# Nanobody design review: a Psychrobacter thioredoxin family protein

Target, a thioredoxin family protein from Psychrobacter: MHNGNNIKALRARIIEASPNLCSAESSDKWWLLGTSGCHLCEIAEQLMVRFQSVQPITYENVDIADFNEDLMMEFATTIPVILTPSKRLDYPFSVMDLQQLLAHN

Starting nanobody, numbered sequentially like the target: QVQLVESGGGLVQAGGSLRLSCAASGYTDSILTIGWYRQAPGKERELVAGILIVPGITYYADSVKGRFTISRDNAKNTVYLQMNSLKPEDTAVYYCAARLNDESGDDYWGQGTQVTVSS

Predicted complex (target, then binder):
């Protein structure tokens, strides 16, 4: 269970571990955490693309394969995971879960 | 459906070794992750080690790093946890759990195997 301050700290740790993320460009984006070869992550991205087409969110993929061990312990058994600037949502999730996430973000 | 069966637990003196097995059967072609968890009496279940099958990355909790090692035998659909330099605080029921690529978000769990480390 995470609150907004915990999520901010978690996102900062991920930026340090992820050389392809830029904190200024990513600060308000939703992150879809996953890895290549993850079919569940592809299903989750298809849902995100559909949601993005009708709601004003931006997201980017974050590959956990580059994470340090503490971050791998945090996420590897739960991917795909959505991290917003303030909230975490682990798979499974529906369009309704994404709408609630947007409403409370 | 996936079934997981742990084996290899037992009683061992501190400093000793055990090798646990997690044998997977059923619809196992698309396992995404396998994790080893433990639960000691009065404590919450905790992840101690795991493997993200693609690309084959292993990861370990600080409390077991350097002592525990995950390996795979793909021919037997089995993941092993080699536990060396065991300490009394490693005493717990050990579980393996798997997440499939093709499944909705529920994990599959084994029934657990007891490891007891005596001083």
């Amino acid at each position: 269970m995470h609150n907004g301050n915990n999520i901010k700290a978690l996102r900062a740790r991920i930026i340090e571990a992820s050389p392809n993320l830029c904190s200024a460009e990513s600060s308000d984006k939703w992150w879809l955490l996953g890895t290549s070869g993850c079919h569940l992550c592809e299903i989750a991205e298809q849902l995100m693309v559909r949601f993005q087409s009708v709601q004003p969110i931006t997201y980017e993929n974050v590959d956990i394969a580059d994470f340090n061990e503490d971050l791998m312990m945090e996420f590897a058994t739960t991917i795909p995971v959505i991290l917003t600037p303030s909230k975490r949502l682990d798979y499974p999730f529906s369009v309704m879960d994404l709408q609630q996430l947007l409403a409370h973000n | 459906q996936v079934q997981l069966v742990e084996s290899g637990g037992g009683l061992v003196q501190a400093g000793g070794s055990l090798r646990l097995s997690c044998a997977a059967s059923g619809y196992t072609d698309s396992i995404l992750t396998i994790g080893w968890y433990r639960q000691a009496p009065g404590k919450e279940r905790e992840l101690v080690a795991g493997i993200l099958i693609v690309p084959g990355i292993t990861y370990y909790a600080d409390s077991v790093k350097g002592r525990f090692t995950i390996s795979r035998d793909n021919a037997k659909n089995t993941v092993y946890l080699q536990m060396n330099s065991l300490k009394p605080e490693d005493t717990a029921v050990y579980y393996c759990a798997a997440r499939l690529n093709d499944e909705s978000g529920d994990d599959y769990w084994g029934q657990g195997t007891q490891v007891t480390v005596s001083s």

All structures and binding outcomes here are computed predictions, and none comes from an experiment.

## The CDR2 and CDR3 contacts

Round 1 makes the swaps Y59N and G105R. Binder Tyr59, in CDR2, rests against target Glu69, Met72, Met73 and Ala76, while Gly105, in CDR3, grazes target Tyr91. The pair is predicted to be strongly deleterious. No reliable binding pose emerges, plausibly because asparagine cannot cover the methionines as an aromatic ring does, though Arg105 may contribute.

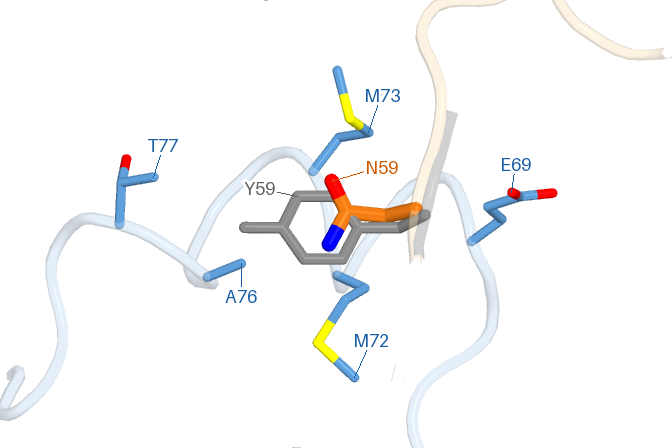
Y59N beside target Glu69, Met72, Met73, Ala76 and Thr77, with the old side chain gray, the new one orange and the target blue. Dashes in these pictures mark polar contacts in a single prediction; the text follows the consensus of the predictions, so the two can differ.

Round 2 tries I57R and E103P. Binder Ile57 lies against target Ala65 and Met72, and Glu103 brushes target Leu40 and Tyr91. The prediction is beneficial, and this becomes the running best. Arg57 keeps the Met72 contact, hydrogen-bonds to the backbone of target Ala65 and Phe67, and forms a salt bridge with Glu69 as binder Lys65 loses its own. Pro103 meets target Ile43 and makes a backbone hydrogen bond to Tyr91. Either swap could explain the gain.

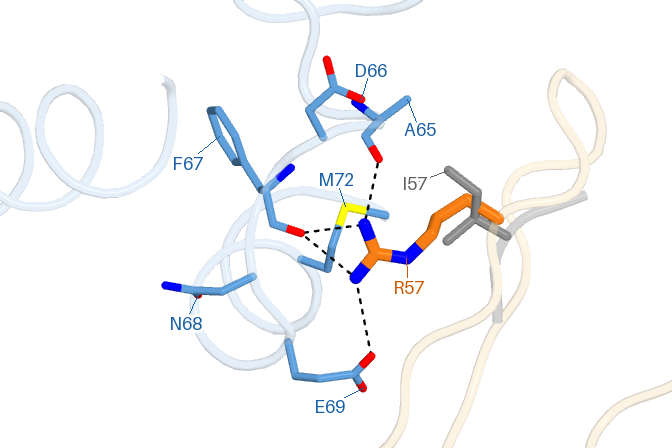
I57R with target Ala65, Phe67, Glu69 and Met72.

Round 3 combines D29S, I53V, V54P and S104G. Binder Asp29 and Ile53 have no stable contact, Val54 touches target Gly37, and Ser104 skims target Tyr91 and Pro92. The set is predicted to be neutral and is not kept. The new residues reproduce the old contacts, which probably explains the lack of change.

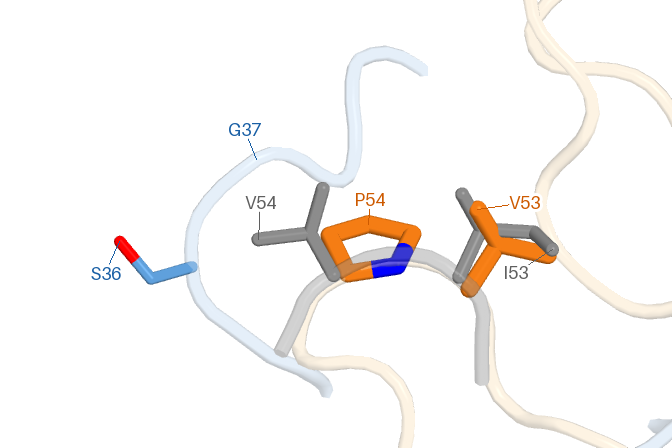
V54P and I53V near target Ser36 and Gly37.

Round 4 brings V54P, R57T, N101S and P103E. Binder Val54 touches target Gly37, Arg57 bonds to the Ala65–Glu69 stretch, Asn101 bonds to the His39 and Leu40 backbone, and Pro103 meets Ile43 and Tyr91. Together they are predicted to be highly deleterious, leaving no dependable pose. Shortening two hydrogen-bonding side chains at once is a likely cause.

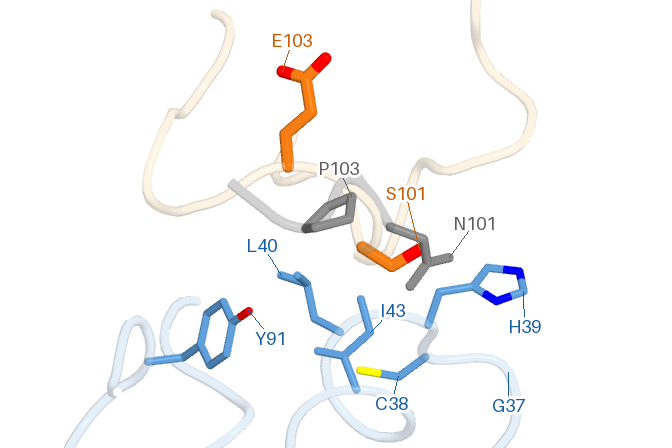
N101S and P103E with target His39, Leu40, Ile43 and Tyr91.

## The CDR1 and CDR3 margins

Round 5 makes S30M and T33I in CDR1, where Ser30 grazes target His39 and Thr33 grazes target Ala76 and Thr77. A large deleterious effect is predicted. Met30 finds no stable partner. Ile33 packs against Ala76, but binder Leu32, Leu47 and Ala61 lose contacts with target Ile79, Thr77 and Met73, respectively. The added bulk may disturb how the nanobody sits.

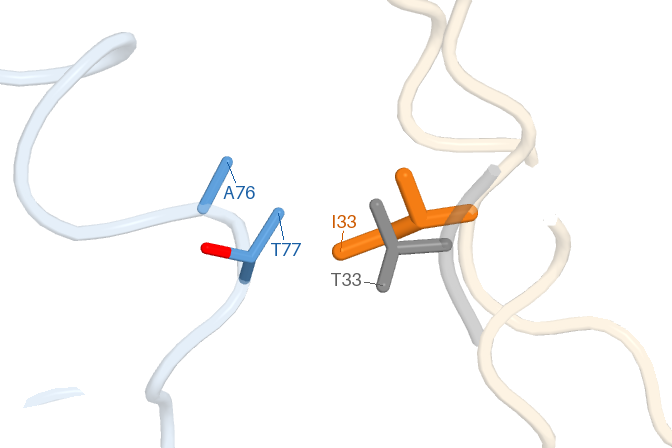
T33I beside target Ala76 and Thr77.

Round 6 tests S104L and G105D. Both old residues brush target Tyr91, with Ser104 also near Pro92 and Gly105 near Leu40. This is predicted to be deleterious. Neither replacement holds a contact, and although binder Pro103 gains packing, the contacts lost in round 5 disappear again. Losing glycine's flexibility or adding an acid near a net-negative target could be responsible.

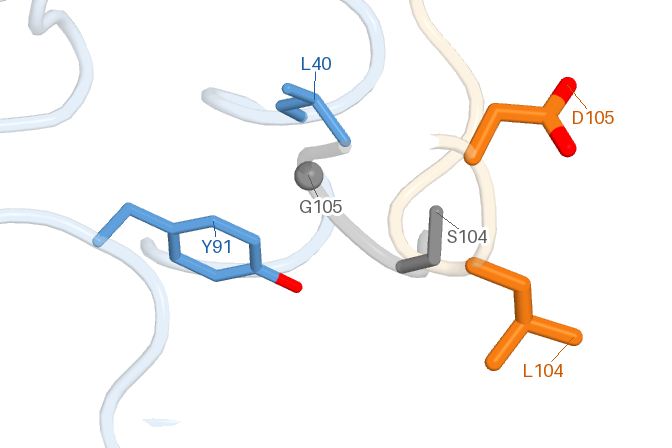
S104L and G105D near target Leu40 and Tyr91.

## The target's Thr35–Leu40 segment and its neighbors

Round 7 pairs V54P with P55I in CDR2, where Val54 touches target Gly37 and Pro55 touches target Ala65. The swaps are predicted to be beneficial and join the running best. Both positions keep their partners, while binder Leu32 shifts from target Ile79 to Leu40, Leu52 reaches Ile79 and Pro103 reaches His39. Asn101 loses its bond to Leu40. Moving the proline may reshape the loop for a better fit.

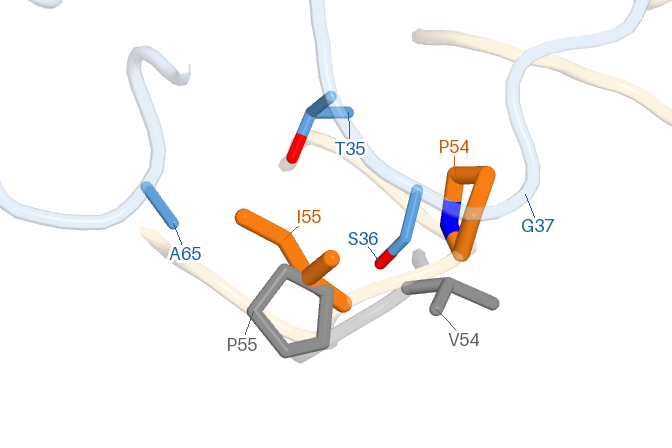
V54P and P55I with target Thr35, Gly37 and Ala65.

Round 8 introduces R99Y and N101L in CDR3. Arg99 lies against target Leu40 and bonds to the Thr78 and Ile79 backbone, and Asn101 bonds to the backbone of target Gly37 and His39. The predicted effect is strongly deleterious. The pose shifts, with Tyr99 against target Thr77 and Leu101 against Cys38 and Leu40. Nonpolar packing apparently cannot replace the lost hydrogen bonds.

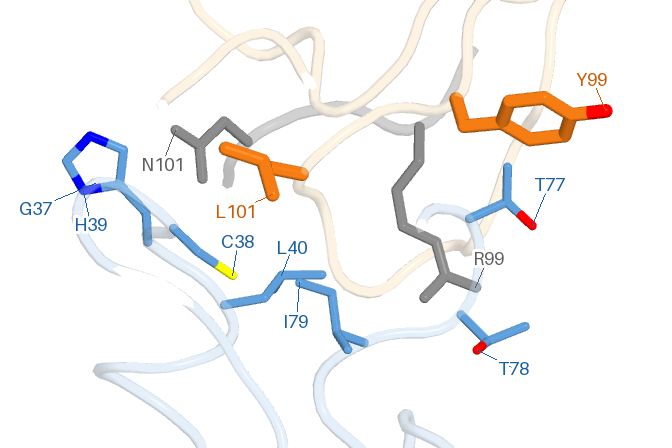
N101L and R99Y with target Gly37–Leu40 and Thr77–Ile79.

Round 9 makes L52H and N101Q. Binder Leu52 nestles among target Thr35, Ile64, Met72 and Ile79, while Asn101 holds the Gly37 and His39 backbone. These swaps are predicted to be markedly deleterious. Gln101 keeps those bonds, but His52 makes only glancing contacts, and binder Leu32 and Arg99 lose target Leu40. A polar ring in a largely hydrophobic site is the likelier problem, though it is not tested alone.

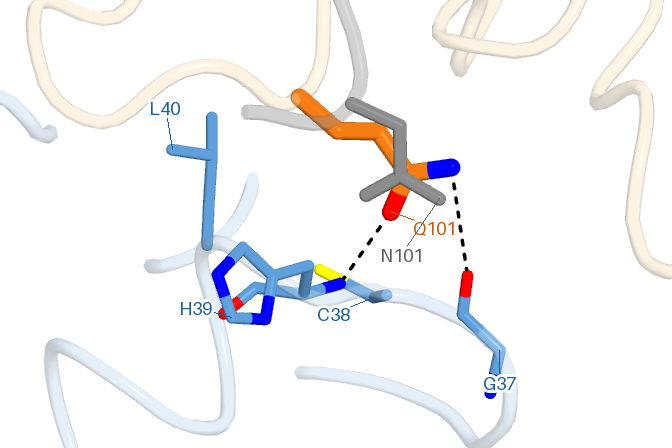
N101Q with target Gly37, Cys38, His39 and Leu40.

Round 10 combines D29S, I53V, D102T and D107V. Of the old residues, only Asp102 reaches the target, brushing His39 and Leu40. The set is predicted to be beneficial and becomes the running best. Thr102 grazes Leu40, and the other three still lack stable contacts. Binder Tyr59 and Arg99 gain target Thr77, while Leu47 loses it, Leu52 loses Ile79 and Arg57 loses its salt bridge. These contacts do not clearly explain the gain, but removing three acids may ease repulsion from the acidic target.

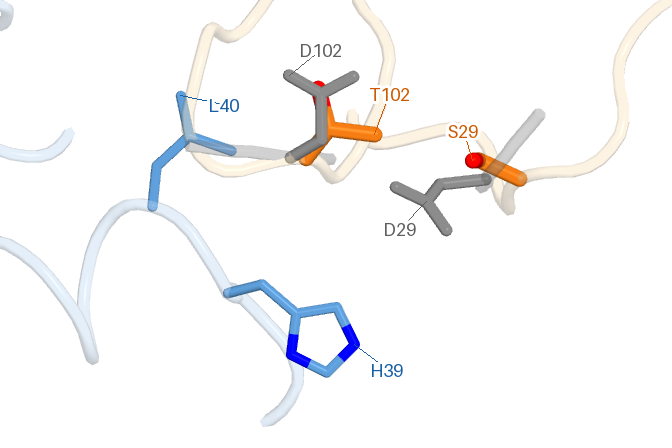
D102T and D29S, with target His39 and Leu40.

## The target's Ile64–Ile79 surface

Round 11 tries P54Q and R99L. Binder Pro54 sits on target Gly37, and Arg99 bonds to the backbone of target Thr77 and Ile79. The outcome is predicted to be severely deleterious, with no credible pose. Leucine's side chain cannot donate hydrogen bonds, which echoes round 8, although losing the proline may also matter.

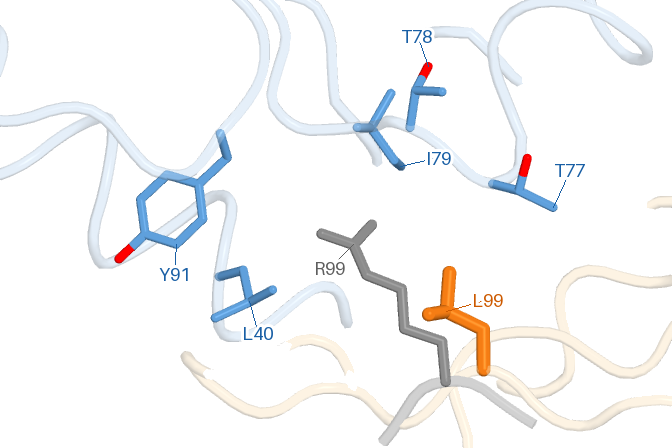
R99L with target Leu40, Thr77–Ile79 and Tyr91.

Round 12 makes L52H and Y59G. Binder Leu52 contacts target Thr35 and Ile64, and Tyr59 covers Met72, Met73, Ala76 and Thr77. The prediction is strongly deleterious. The model finds no reliable pose, probably because CDR2 gives up much of its hydrophobic packing.

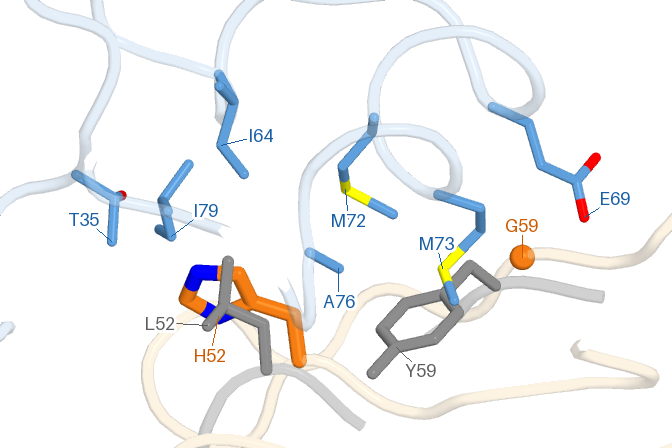
L52H and Y59G with target Thr35, Ile64, Met72, Met73 and Ala76.

Round 13 tests R57I, L100T, D106P and V107T. Binder Arg57 bonds to the backbone of target Ala65 and Phe67, Leu100 brushes target Leu40, and the other two have no stable partner. The combination is predicted to be deleterious. Ile57 packs against Ala65 and Met72 without the hydrogen bonds, and the CDR3 swaps add no contacts. The missing bonds are a plausible cause, as is an altered CDR3 shape.

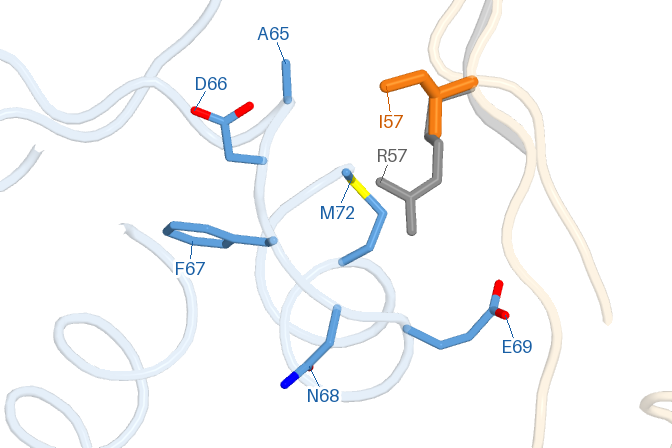
R57I with target Ala65, Phe67, Glu69 and Met72.

Round 14 brings L32G, I55F, R57T and Y59M. Binder Leu32 touches target Cys38 and Leu40, Ile55 touches Thr35 and Ala65, Arg57 holds the Ala65 and Phe67 backbone, and Tyr59 spans Met72, Met73, Ala76 and Thr77. A heavily deleterious result is predicted, without a trustworthy pose. With so much of the interface altered, no single swap can be blamed.

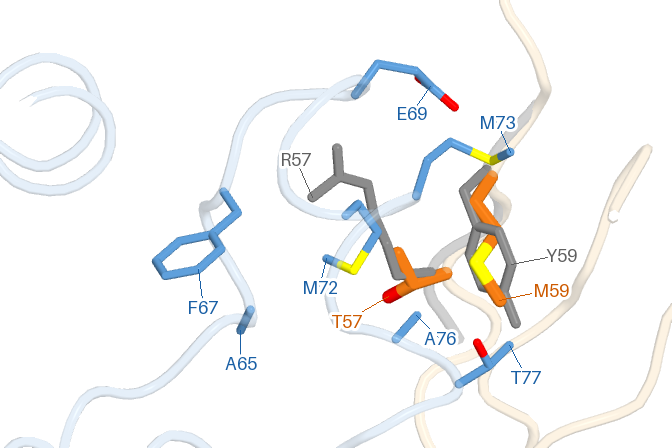
Y59M and R57T, laid onto the earlier design's pose, with target Ala65, Phe67, Met72 and Met73.

Round 15 pairs T33S with L52R. Binder Thr33 skims target Ala76 and Thr77, and Leu52 sits against Thr35 and Ile64. This is predicted to be strongly deleterious, and no dependable pose forms. A long, charged side chain probably suits the nonpolar site at 52 poorly, consistent with both histidine variants.

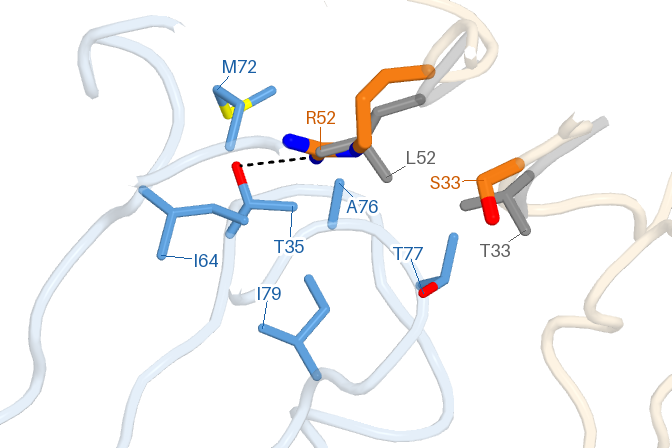
L52R and T33S with target Thr35, Ile64, Ala76 and Thr77.

## The target's Ala65 loop and His39–Ile43 helix

Round 16 makes R57W and P103Y. Binder Arg57 bonds to target Ala65 and Phe67 and lies on Met72, while Pro103 meets target Ile43 and Tyr91. The pair is predicted to be deleterious. Tyr103 preserves proline's contacts, but Trp57 only packs against Ala65 and Met72. As in round 13, this suggests that arginine's hydrogen bonds matter.

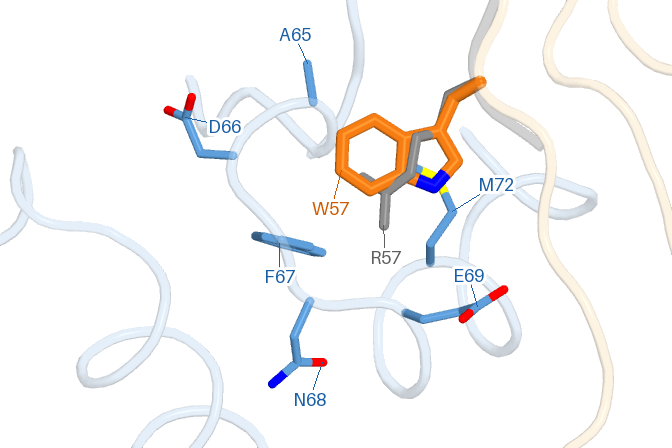
R57W with target Ala65, Phe67, Glu69 and Met72.

Round 17 tries N101Y and P103F. Binder Asn101 bonds to the backbone of target Gly37 and His39, and Pro103 contacts Ile43 and Tyr91. The predicted effect is large and deleterious. Tyr101 lies against His39 and Leu40 without asparagine's bonds, and Phe103 keeps the Tyr91 bond but loses Ile43. The rings probably fit this site poorly.

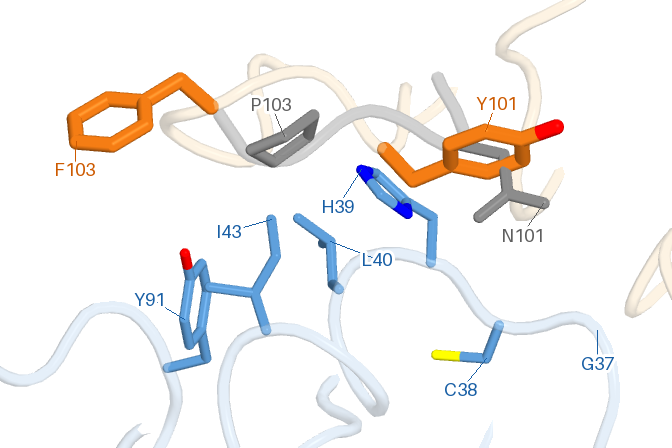
N101Y and P103F with target Gly37, His39, Leu40, Ile43 and Tyr91.

## What the predictions favor

The best design comes from round 10 and carries D29S, I53V, V54P, P55I, I57R, D102T, E103P and D107V. It has a confidently modelled interface and is predicted to bind far better than the start.

Its sequence: QVQLVESGGGLVQAGGSLRLSCAASGYTSSILTIGWYRQAPGKERELVAGILVPIGRTYYADSVKGRFTISRDNAKNTVYLQMNSLKPEDTAVYYCAARLNTPSGDVYWGQGTQVTVSS

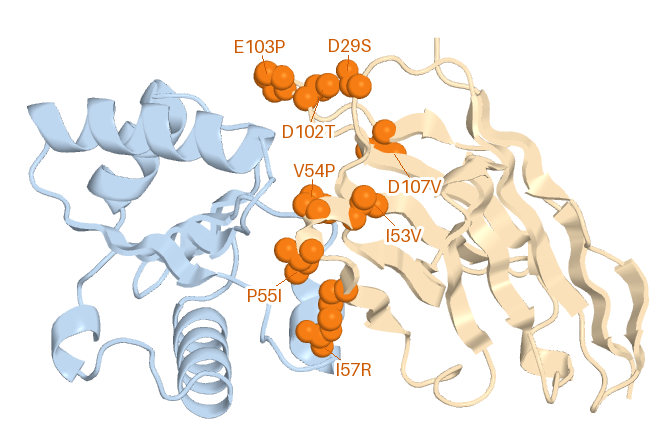
The whole final complex, with the target pale blue, the binder pale orange and side chains that differ from the start as orange spheres.

The predictions favor hydrophobic packing from binder Leu32 on target Cys38 and Leu40, Leu52 on Thr35 and Ile64, and aromatic Tyr59 across Met72, Met73, Ala76 and Thr77. Binder Pro54, Ile55 and Pro103 extend that packing to target Gly37, Ala65 and Ile43, respectively.

They also favor side chains that hydrogen-bond to the target's backbone: Arg57 to Ala65 and Phe67, Arg99 to Thr77 and Ile79, and Asn101 to Gly37 and His39. Fewer acids around the binder's rim may help.

The changes to avoid are polar or charged residues at binder position 52, loss of the ring at 59, added bulk at 30 and 33 together, and hydrophobic or aromatic replacements at 57, 99 or 101. Every round combines swaps, so these preferences for individual positions remain inferences.